Reading a nanobody interface on an NTF2-family protein, one mutation at a time

The target is a Nuclear transport factor 2 family protein from Myxococcia, and the sequence used may be only one domain of it. Proteins of this family typically fold as a curved β-sheet packed against helices.

Target sequence: MRPCYQVRLTRPCIGKPEHGGSAAAQNGRMIPVMSKLEEIETIKQLKYRYLRCLDTKKWAELSETFTEDAQAAYDSGKYTYDGRDAIMKFLEESLGDASIVSRHQGHHPEIEIRDDGTARGTWYLEDYVIFGGMGAELSGAAFYEDEYVKVDGEWKIRTTGYARTYEQFSGRDGVQQLRTMFQQPEKADAAK

The binder is a nanobody, a single antibody domain that reaches its target mainly through three loops, CDR1, CDR2 and CDR3. Residues are numbered sequentially along each chain as shown, not by an antibody scheme.

Starting nanobody: QVQLQESGGGLVQAGGSLRLSCAASGRTSSINVMGWFRQAPGKEREFVAAINFDYNYPYDADSVKGRFAISRDNAKNTVYLQMNSLKPEDTAVYYCAAARLFSQFSPSSSSLYWGQGTQVTVSS

Co-folded model of the target and the binder:
Amino acid sequence: MRPCYQVRLTRPCIGKPEHGGSAAAQNGRMIPVMSKLEEIETIKQLKYRYLRCLDTKKWAELSETFTEDAQAAYDSGKYTYDGRDAIMKFLEESLGDASIVSRHQGHHPEIEIRDDGTARGTWYLEDYVIFGGMGAELSGAAFYEDEYVKVDGEWKIRTTGYARTYEQFSGRDGVQQLRTMFQQPEKADAAK
Amino acid sequence: QVQLQESGGGLVQAGGSLRLSCAASGRTSSINVMGWFRQAPGKEREFVAAINFDYNYPYDADSVKGRFAISRDNAKNTVYLQMNSLKPEDTAVYYCAAARLFSQFSPSSSSLYWGQGTQVTVSS
Repeated sequence: MRPCYQVRLTRPCIGKPEHGGSAAAQNGRMIPVMSKLEEIETIKQLKYRYLRCLDTKKWAELSETFTEDAQAAYDSGKYTYDGRDAIMKFLEESLGDASIVSRHQGHHPEIEIRDDGTARGTWYLEDYVIFGGMGAELSGAAFYEDEYVKVDGEWKIRTTGYARTYEQFSGRDGVQQLRTMFQQPEKADAAK
Repeated sequence: QVQLQESGGGLVQAGGSLRLSCAASGRTSSINVMGWFRQAPGKEREFVAAINFDYNYPYDADSVKGRFAISRDNAKNTVYLQMNSLKPEDTAVYYCAAARLFSQFSPSSSSLYWGQGTQVTVSS
């Protein structure tokens, strides 16, 4: 790790990082203070949870990563939604079928904690989707542009969306063997 | 708000050919995939072929690969299924379907628009 992690500060912080774990007293009460690095890590964990829930179809837990009034602009705004309920409907319709298997990996985030207490993040997305019902697959890359706010002390996604750098659709060979956590034992039923 | 009208079904001898058509009308500008599913008696509805409008590229189920070909009218509102070398196993009701997203093109999706179906019967 580099000795100075808080690149948004106007002063150099070489060799002397300061971070949370301390407390400040106010009106006789002790209030924990989190460093910017701890806030950034918390935001990373939020996005990791979003990506995991998406790929494992944990819709209720995924919904909790958004604010109620969240907005999304997927695929460069081709699919734009206002409100958590609308976003969740789209995600479930897109990825909810058991024959669809997805892998969404977010990398090397660039996260900024703003002076007003909000945050933003840019994430490199690498994804791969198997459309089992159609014998097709997609691979590609994109960048998420996210905005985060705290709701009752917890970071949530207020705005999300991505723009692709590329995507590639391919047919799948019918001789491939595929087992997924979602697949039912359809072959046993066909023997009857 | 999308309506799908199939045509071209019927009775044919094994080894014969049929061509199905599906015309879309209504609010078609949001449709990015059209294609066909089929349902044989006592079986679940299965994917046959689809064409992705973004790439204008066809996808076929393995059971029909090399025998069936999906194509799209340049006017972008009609797709065709050319069915060659028909077998008795191809006997089914064939349903045209359309979706906004390629990923929604699944028999269990609530977001598909469906045609009424057309019967194809292949006699041995």

In the starting model, the nanobody lay against strands of the target, with helix and loop residues at the edge. The target's M134, A136, F131 and F169 offered a largely nonpolar surface. Around them stood charged residues: K78, E93, D97 and E167. From CDR2, the binder's D54 formed a salt bridge with K78, Y55 hydrogen-bonded to E167, and Y59 packed against A136 and F169. From CDR3, L101 and F102 supplied most of the nonpolar contact, while S103 and S108 made hydrogen bonds. Everything below is computed, not measured: a structure prediction model supplied both the poses and the interface scores that ranked the variants. Each variant was compared with the reference, meaning the best design up to that point.

The first variant carried N32F, in CDR1. By the score it ranked level with the reference, which stayed unchanged. The original asparagine only grazed the target's K78 and Y79. The phenylalanine packed against K78, and L101 of the binder also picked up contact with S94. The larger side chain found more to touch, but K78 is charged and perhaps offers an aromatic ring little nonpolar surface to bury.

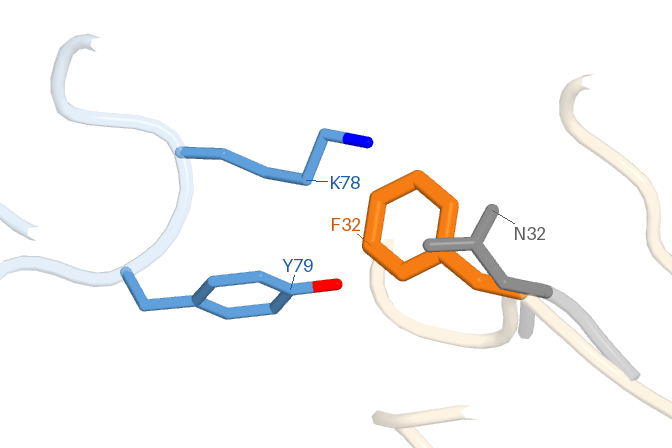
Close-up of N32F, with the old side chain in gray, the new one in orange and the target's K78 and Y79 in blue. Throughout, dashed lines are the polar contacts of just the one model drawn; the text goes by what most predictions agree on, which may be fewer bonds.

Next came D54L, in CDR2. The variant ranked worse than the reference, so the aspartate was kept. D54 had paired its negative charge with the target's positive K78. Leucine has no charge and cannot form that salt bridge, which probably accounts for the drop. The model did not place the variant reliably, so its new contacts cannot be read.

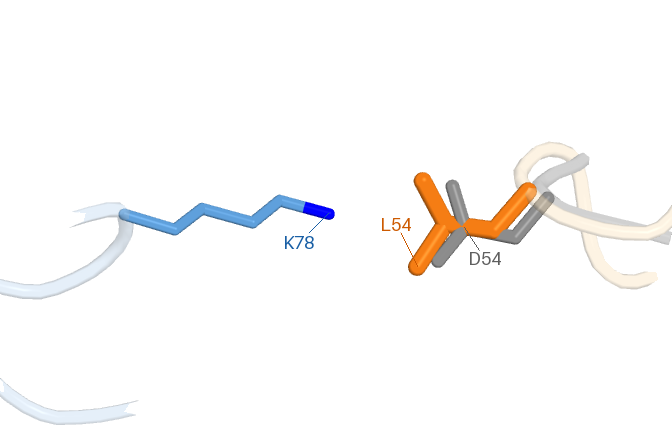
Close-up of D54L beside the target's K78.

The mutation S103G, in CDR3, was then tried on the same reference. It was predicted to improve binding and became the new reference. On paper it looked like a loss: the serine had hydrogen-bonded to the backbone of the target's S94 and packed against S94 and F131, whereas the glycine made only slight contact there. The listed contacts do not explain the gain. One possibility is that the loop sits better with no side chain at this point.

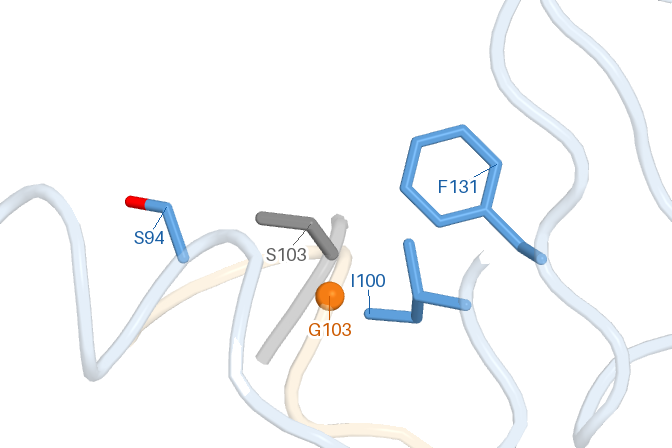
Close-up of S103G with the target's S94, I100 and F131.

Two neighbouring CDR3 positions changed together in F102L/G103D. This variant came out far behind in the prediction, and the reference was kept. In the reference, F102 packed against the target's F131, M134, A136 and F169, and G103 barely met the surface. With both mutations present, the model gave no dependable placement. A smaller nonpolar side chain at 102 and a new negative charge at 103 are both plausible causes, but the pair cannot be separated.

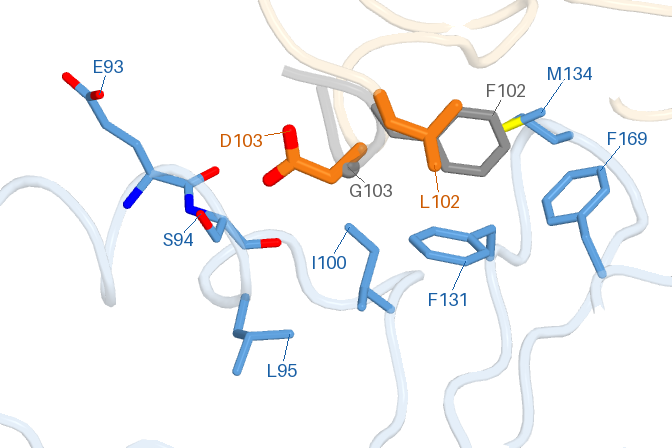
Close-up of F102L/G103D with the target's E93, S94, L95, I100, F131, M134 and F169.

The following variant, R100E/F102A, also changed CDR3 in two places. It was neither more nor less likely to bind, by the model, and the reference stood. R100 had formed a salt bridge with the target's E93; the glutamate, now carrying the same charge as E93, only brushed Y79. The alanine at 102 kept contact with F131 alone. Elsewhere, the binder's N52 gained packing on F169 and Y59 gained packing on M134, which may have offset the losses.

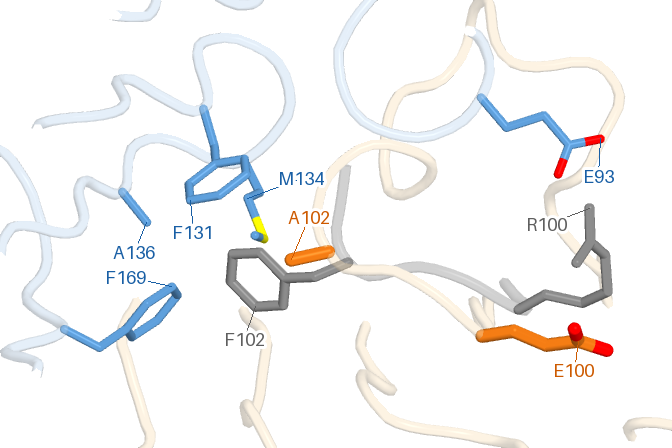
Close-up of R100E/F102A with the target's E93, F131, M134, A136 and F169.

Y59I/L101N paired a CDR2 mutation with one in CDR3. The variant was far superior by the score and became the reference. I59 still packed against the target's A136 and F169 and added M134, a nonpolar side chain on a nonpolar patch. N101 gave up packing on F90 and E93 but kept Y79 and gained a hydrogen bond to S94. Nearby, the binder's Y57 now packed on F169, while R100 exchanged its salt bridge with E93 for contact with Y79 and a hydrogen bond to Y81. The improvement belongs to the pair; neither mutation can claim it alone.

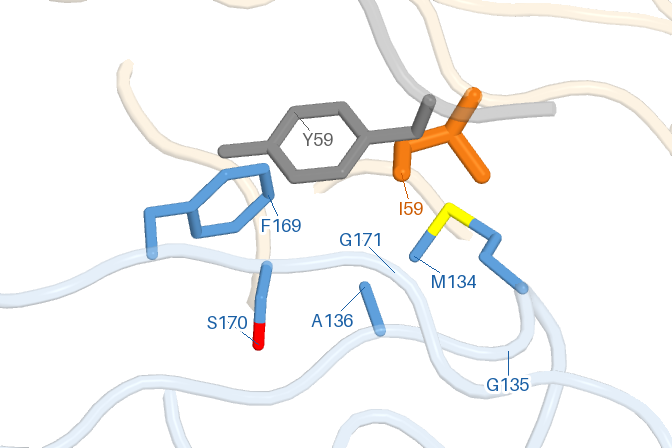
Close-up of Y59I with the target's M134, G135, A136, F169, S170 and G171.

S29F/I59Y put tyrosine back at position 59 and added a phenylalanine in CDR1. It ranked worse, and I59 stayed in the reference. Position 29 had no steady contact with the target before or after. The tyrosine packed only on A136, losing M134 and F169, and the binder's Y57 also lost F169. The smaller nonpolar side chain seems to suit this patch better, although S29F was present too and may have contributed.

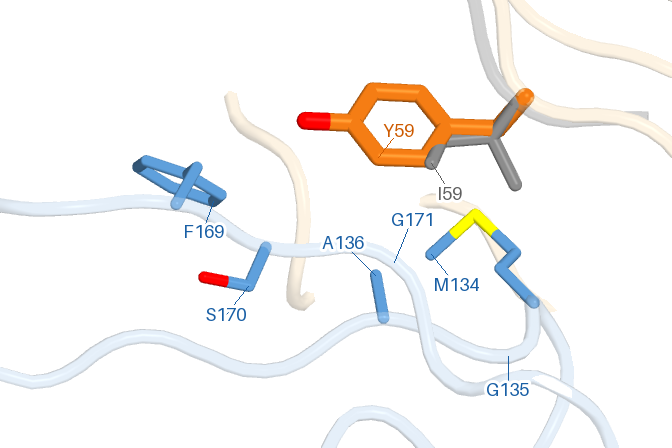
Close-up of I59Y with the target's M134, G135, A136, F169, S170 and G171.

In CDR3, A99R/Q104D introduced one positive and one negative charge. The variant ranked better and was carried forward as the reference. A99 had made no steady contact; R99 formed a salt bridge with the target's D97 and hydrogen-bonded to the backbone of E93. Q104 had packed on E93 and hydrogen-bonded to S94; D104 instead hydrogen-bonded to S99 and to the backbone of G132, G133 and M134. The whole pose shifted, bringing the binder's V33 onto M134 and F102 onto Y79, while I59 lost M134. The new polar contacts are a reasonable explanation, but the shift and the pairing prevent a division of credit.

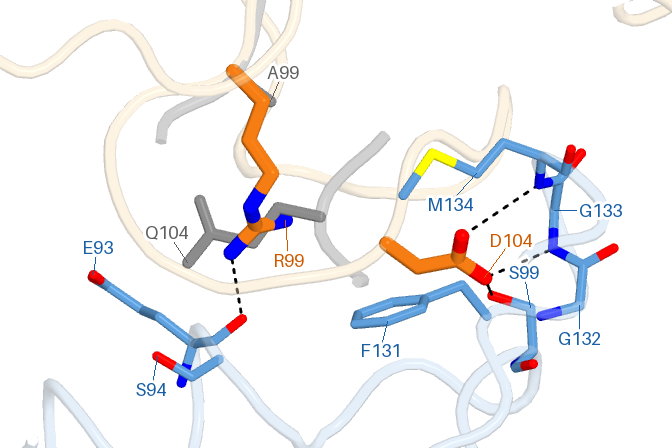
Close-up of A99R/Q104D, with the old binder laid onto the new pose, and the target's E93, S94, S99, F131, G132, G133 and M134.

F102L was then tested alone. It was predicted to impair binding, so the phenylalanine remained. In the shifted pose, F102 packed against the target's Y79, S94, L95, V129, F131 and L138, and its backbone hydrogen-bonded to Y79 and S94. Leucine kept only the packing on Y79. Both side chains are nonpolar, so the likely difference is the size and aromatic ring of phenylalanine, which reached far more of this pocket.

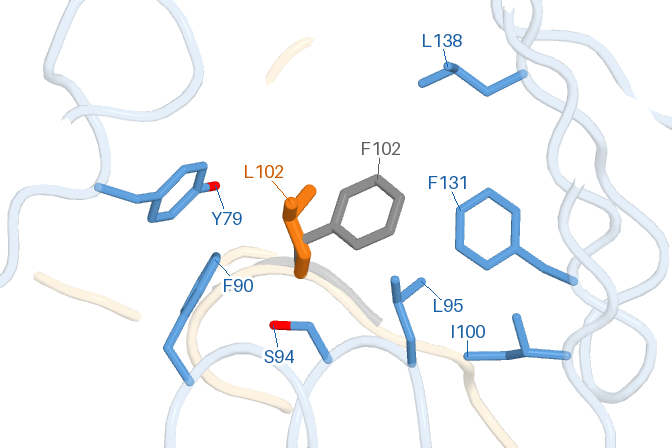
Close-up of F102L with the target's Y79, F90, S94, L95, I100, F131 and L138.

The variant F102K/D104T changed the same position along with 104. By the score it was far inferior, and the reference did not move. Lysine would bring a positive charge into a mostly nonpolar pocket, and threonine would remove the negative charge of D104. Either could hurt, but the model settled on no clear pose, so the contacts cannot say which did.

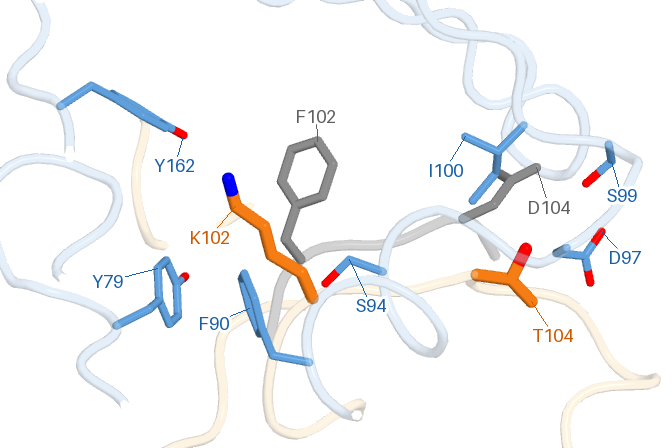
Close-up of F102K/D104T with the target's Y79, F90, S94, D97, S99, I100 and Y162.

N32L/D104H joined a CDR1 mutation to one in CDR3. It was much less likely to bind, by the model, and D104 was retained. L32 touched the target as faintly as N32 had. H104 packed on D97 and I100 but lost the hydrogen bonds of D104 to S99 and to the backbone of G132, G133 and M134. The salt bridge between the binder's R99 and D97 also disappeared. Losing that polar network is the likeliest reason, though the two mutations were not tested apart.

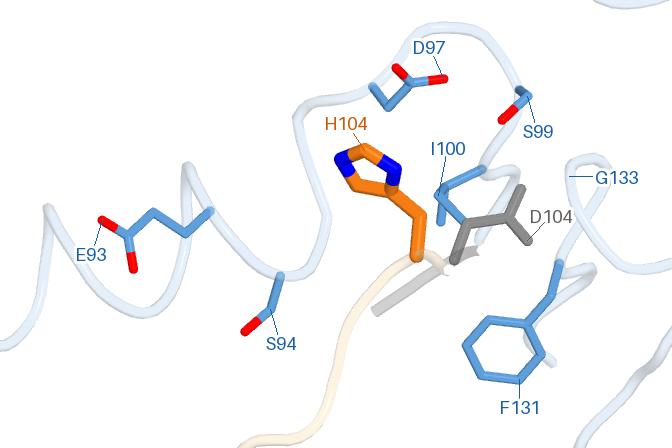
Close-up of D104H with the target's E93, S94, D97, S99, I100, F131 and G133.

With G103L/S110D, the glycine of CDR3 was replaced again, together with a serine further along the loop. The variant ranked worse, and the reference was kept. L103 did find nonpolar partners in the target's F131 and F169. Meanwhile F102 lost its backbone hydrogen bonds to Y79 and S94, and R99 lost its salt bridge with D97. D110 made no steady contact. The bulk at 103 may have disturbed its neighbours, but S110D cannot be ruled out as a cause.

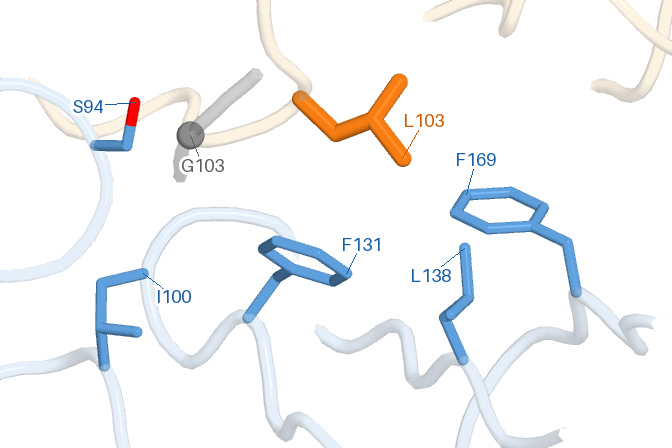
Close-up of G103L with the target's S94, I100, F131, L138 and F169.

Y57I/D104Y altered CDR2 and CDR3 at once. It fell far behind in the prediction and was not adopted. Y57 had packed on the target's F169 and S170, and D104 had held its hydrogen bonds around G132 to M134. Isoleucine lacks an aromatic ring and tyrosine lacks the negative charge, so both original roles were at risk. No trustworthy pose emerged to show which loss mattered more.

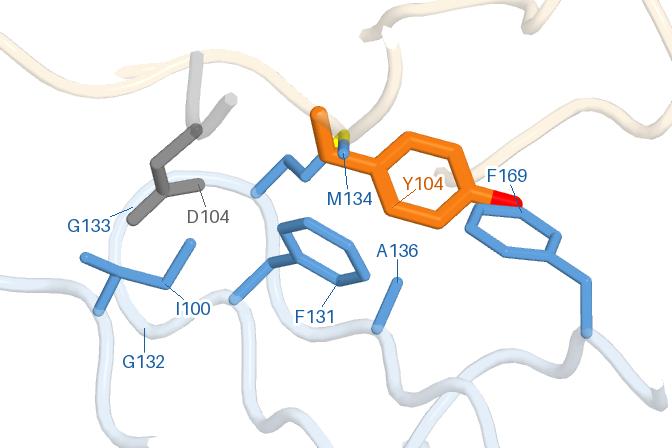
Close-up of D104Y, with the variant laid onto the earlier design's pose, and the target's I100, F131, G132, G133, M134, A136 and F169.

S111N was a single mutation near the end of CDR3. Its rank was about equal to the reference's, so the serine stayed. S111 had only skimmed the target's E93, whereas N111 packed on it and formed a hydrogen bond. At the same time, the binder's R100 came close to K89, another positive charge. That repulsion may have cancelled the new bond's benefit.

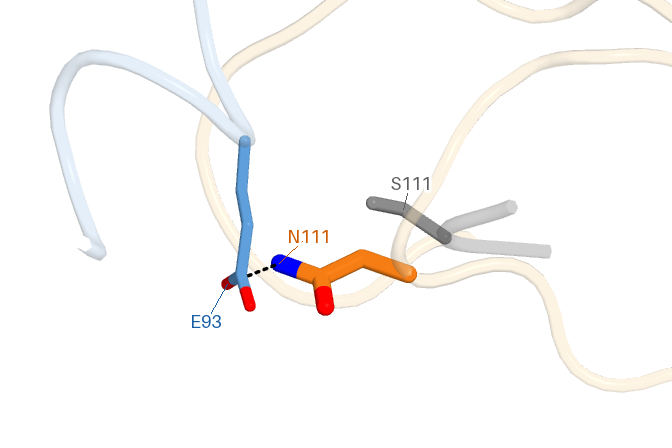
Close-up of S111N with the target's E93.

G103Q tested the glycine position alone. The variant ranked far worse, and G103 was kept. Q103 packed on the target's S94, yet other contacts went: V33 with M134, N101 with Y79, and the backbone hydrogen bond from F102 to Y79. A long side chain here seems to cost more around it than it gains.

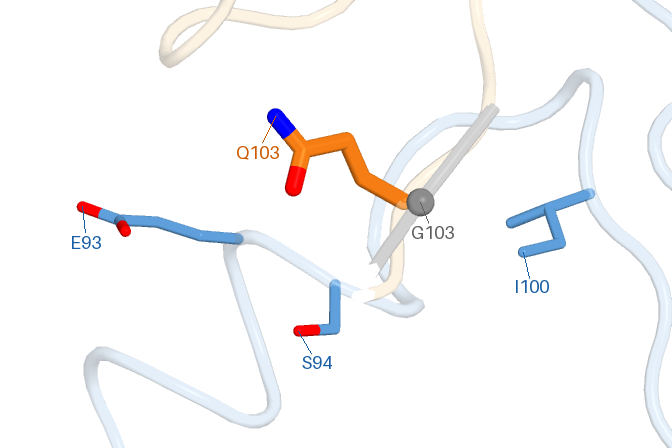
Close-up of G103Q with the target's E93, S94 and I100.

The overall best design was therefore the A99R/Q104D variant, which also carried S103G, Y59I and L101N. It ranked far better than the starting nanobody, with a confidently predicted interface.

Best nanobody: QVQLQESGGGLVQAGGSLRLSCAASGRTSSINVMGWFRQAPGKEREFVAAINFDYNYPIDADSVKGRFAISRDNAKNTVYLQMNSLKPEDTAVYYCAARRNFGDFSPSSSSLYWGQGTQVTVSS

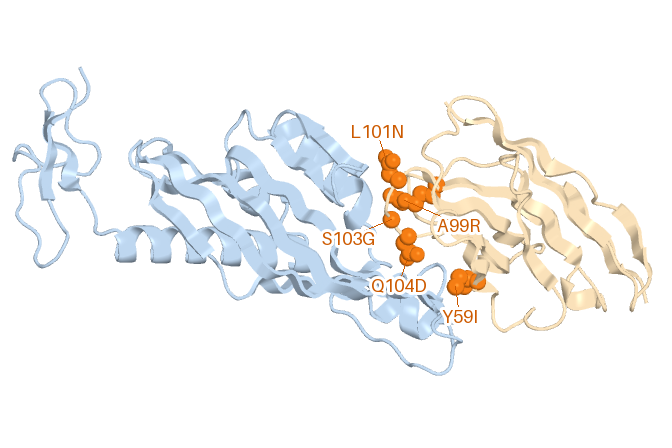
The whole final complex, with the target in pale blue, the binder in pale orange and the side chains that differ from the start as orange spheres.

What does this target want from a binder? The predictions favor a large aromatic at 102, set among the target's Y79, L95, V129, F131 and L138. Leucine alone was worse there, although alanine paired with R100E made little difference in the earlier pose. They favor glycine at 103: glutamine alone was far worse, and aspartate and leucine fared badly in pairs. At 54 they favor a negative charge facing K78. At 104, aspartate is the best supported choice, since threonine, histidine and tyrosine all ranked far worse, but each came with a second mutation. Isoleucine at 59, against A136 and F169, and arginine at 99, near E93 and D97, look useful with the same reservation. So does asparagine at 101, beside Y79. The things to avoid are losing the charge at 54, adding bulk at 103, and shrinking the aromatic at 102 in the final pose. A new contact is not enough by itself: N32F and S111N each gained one without a better rank.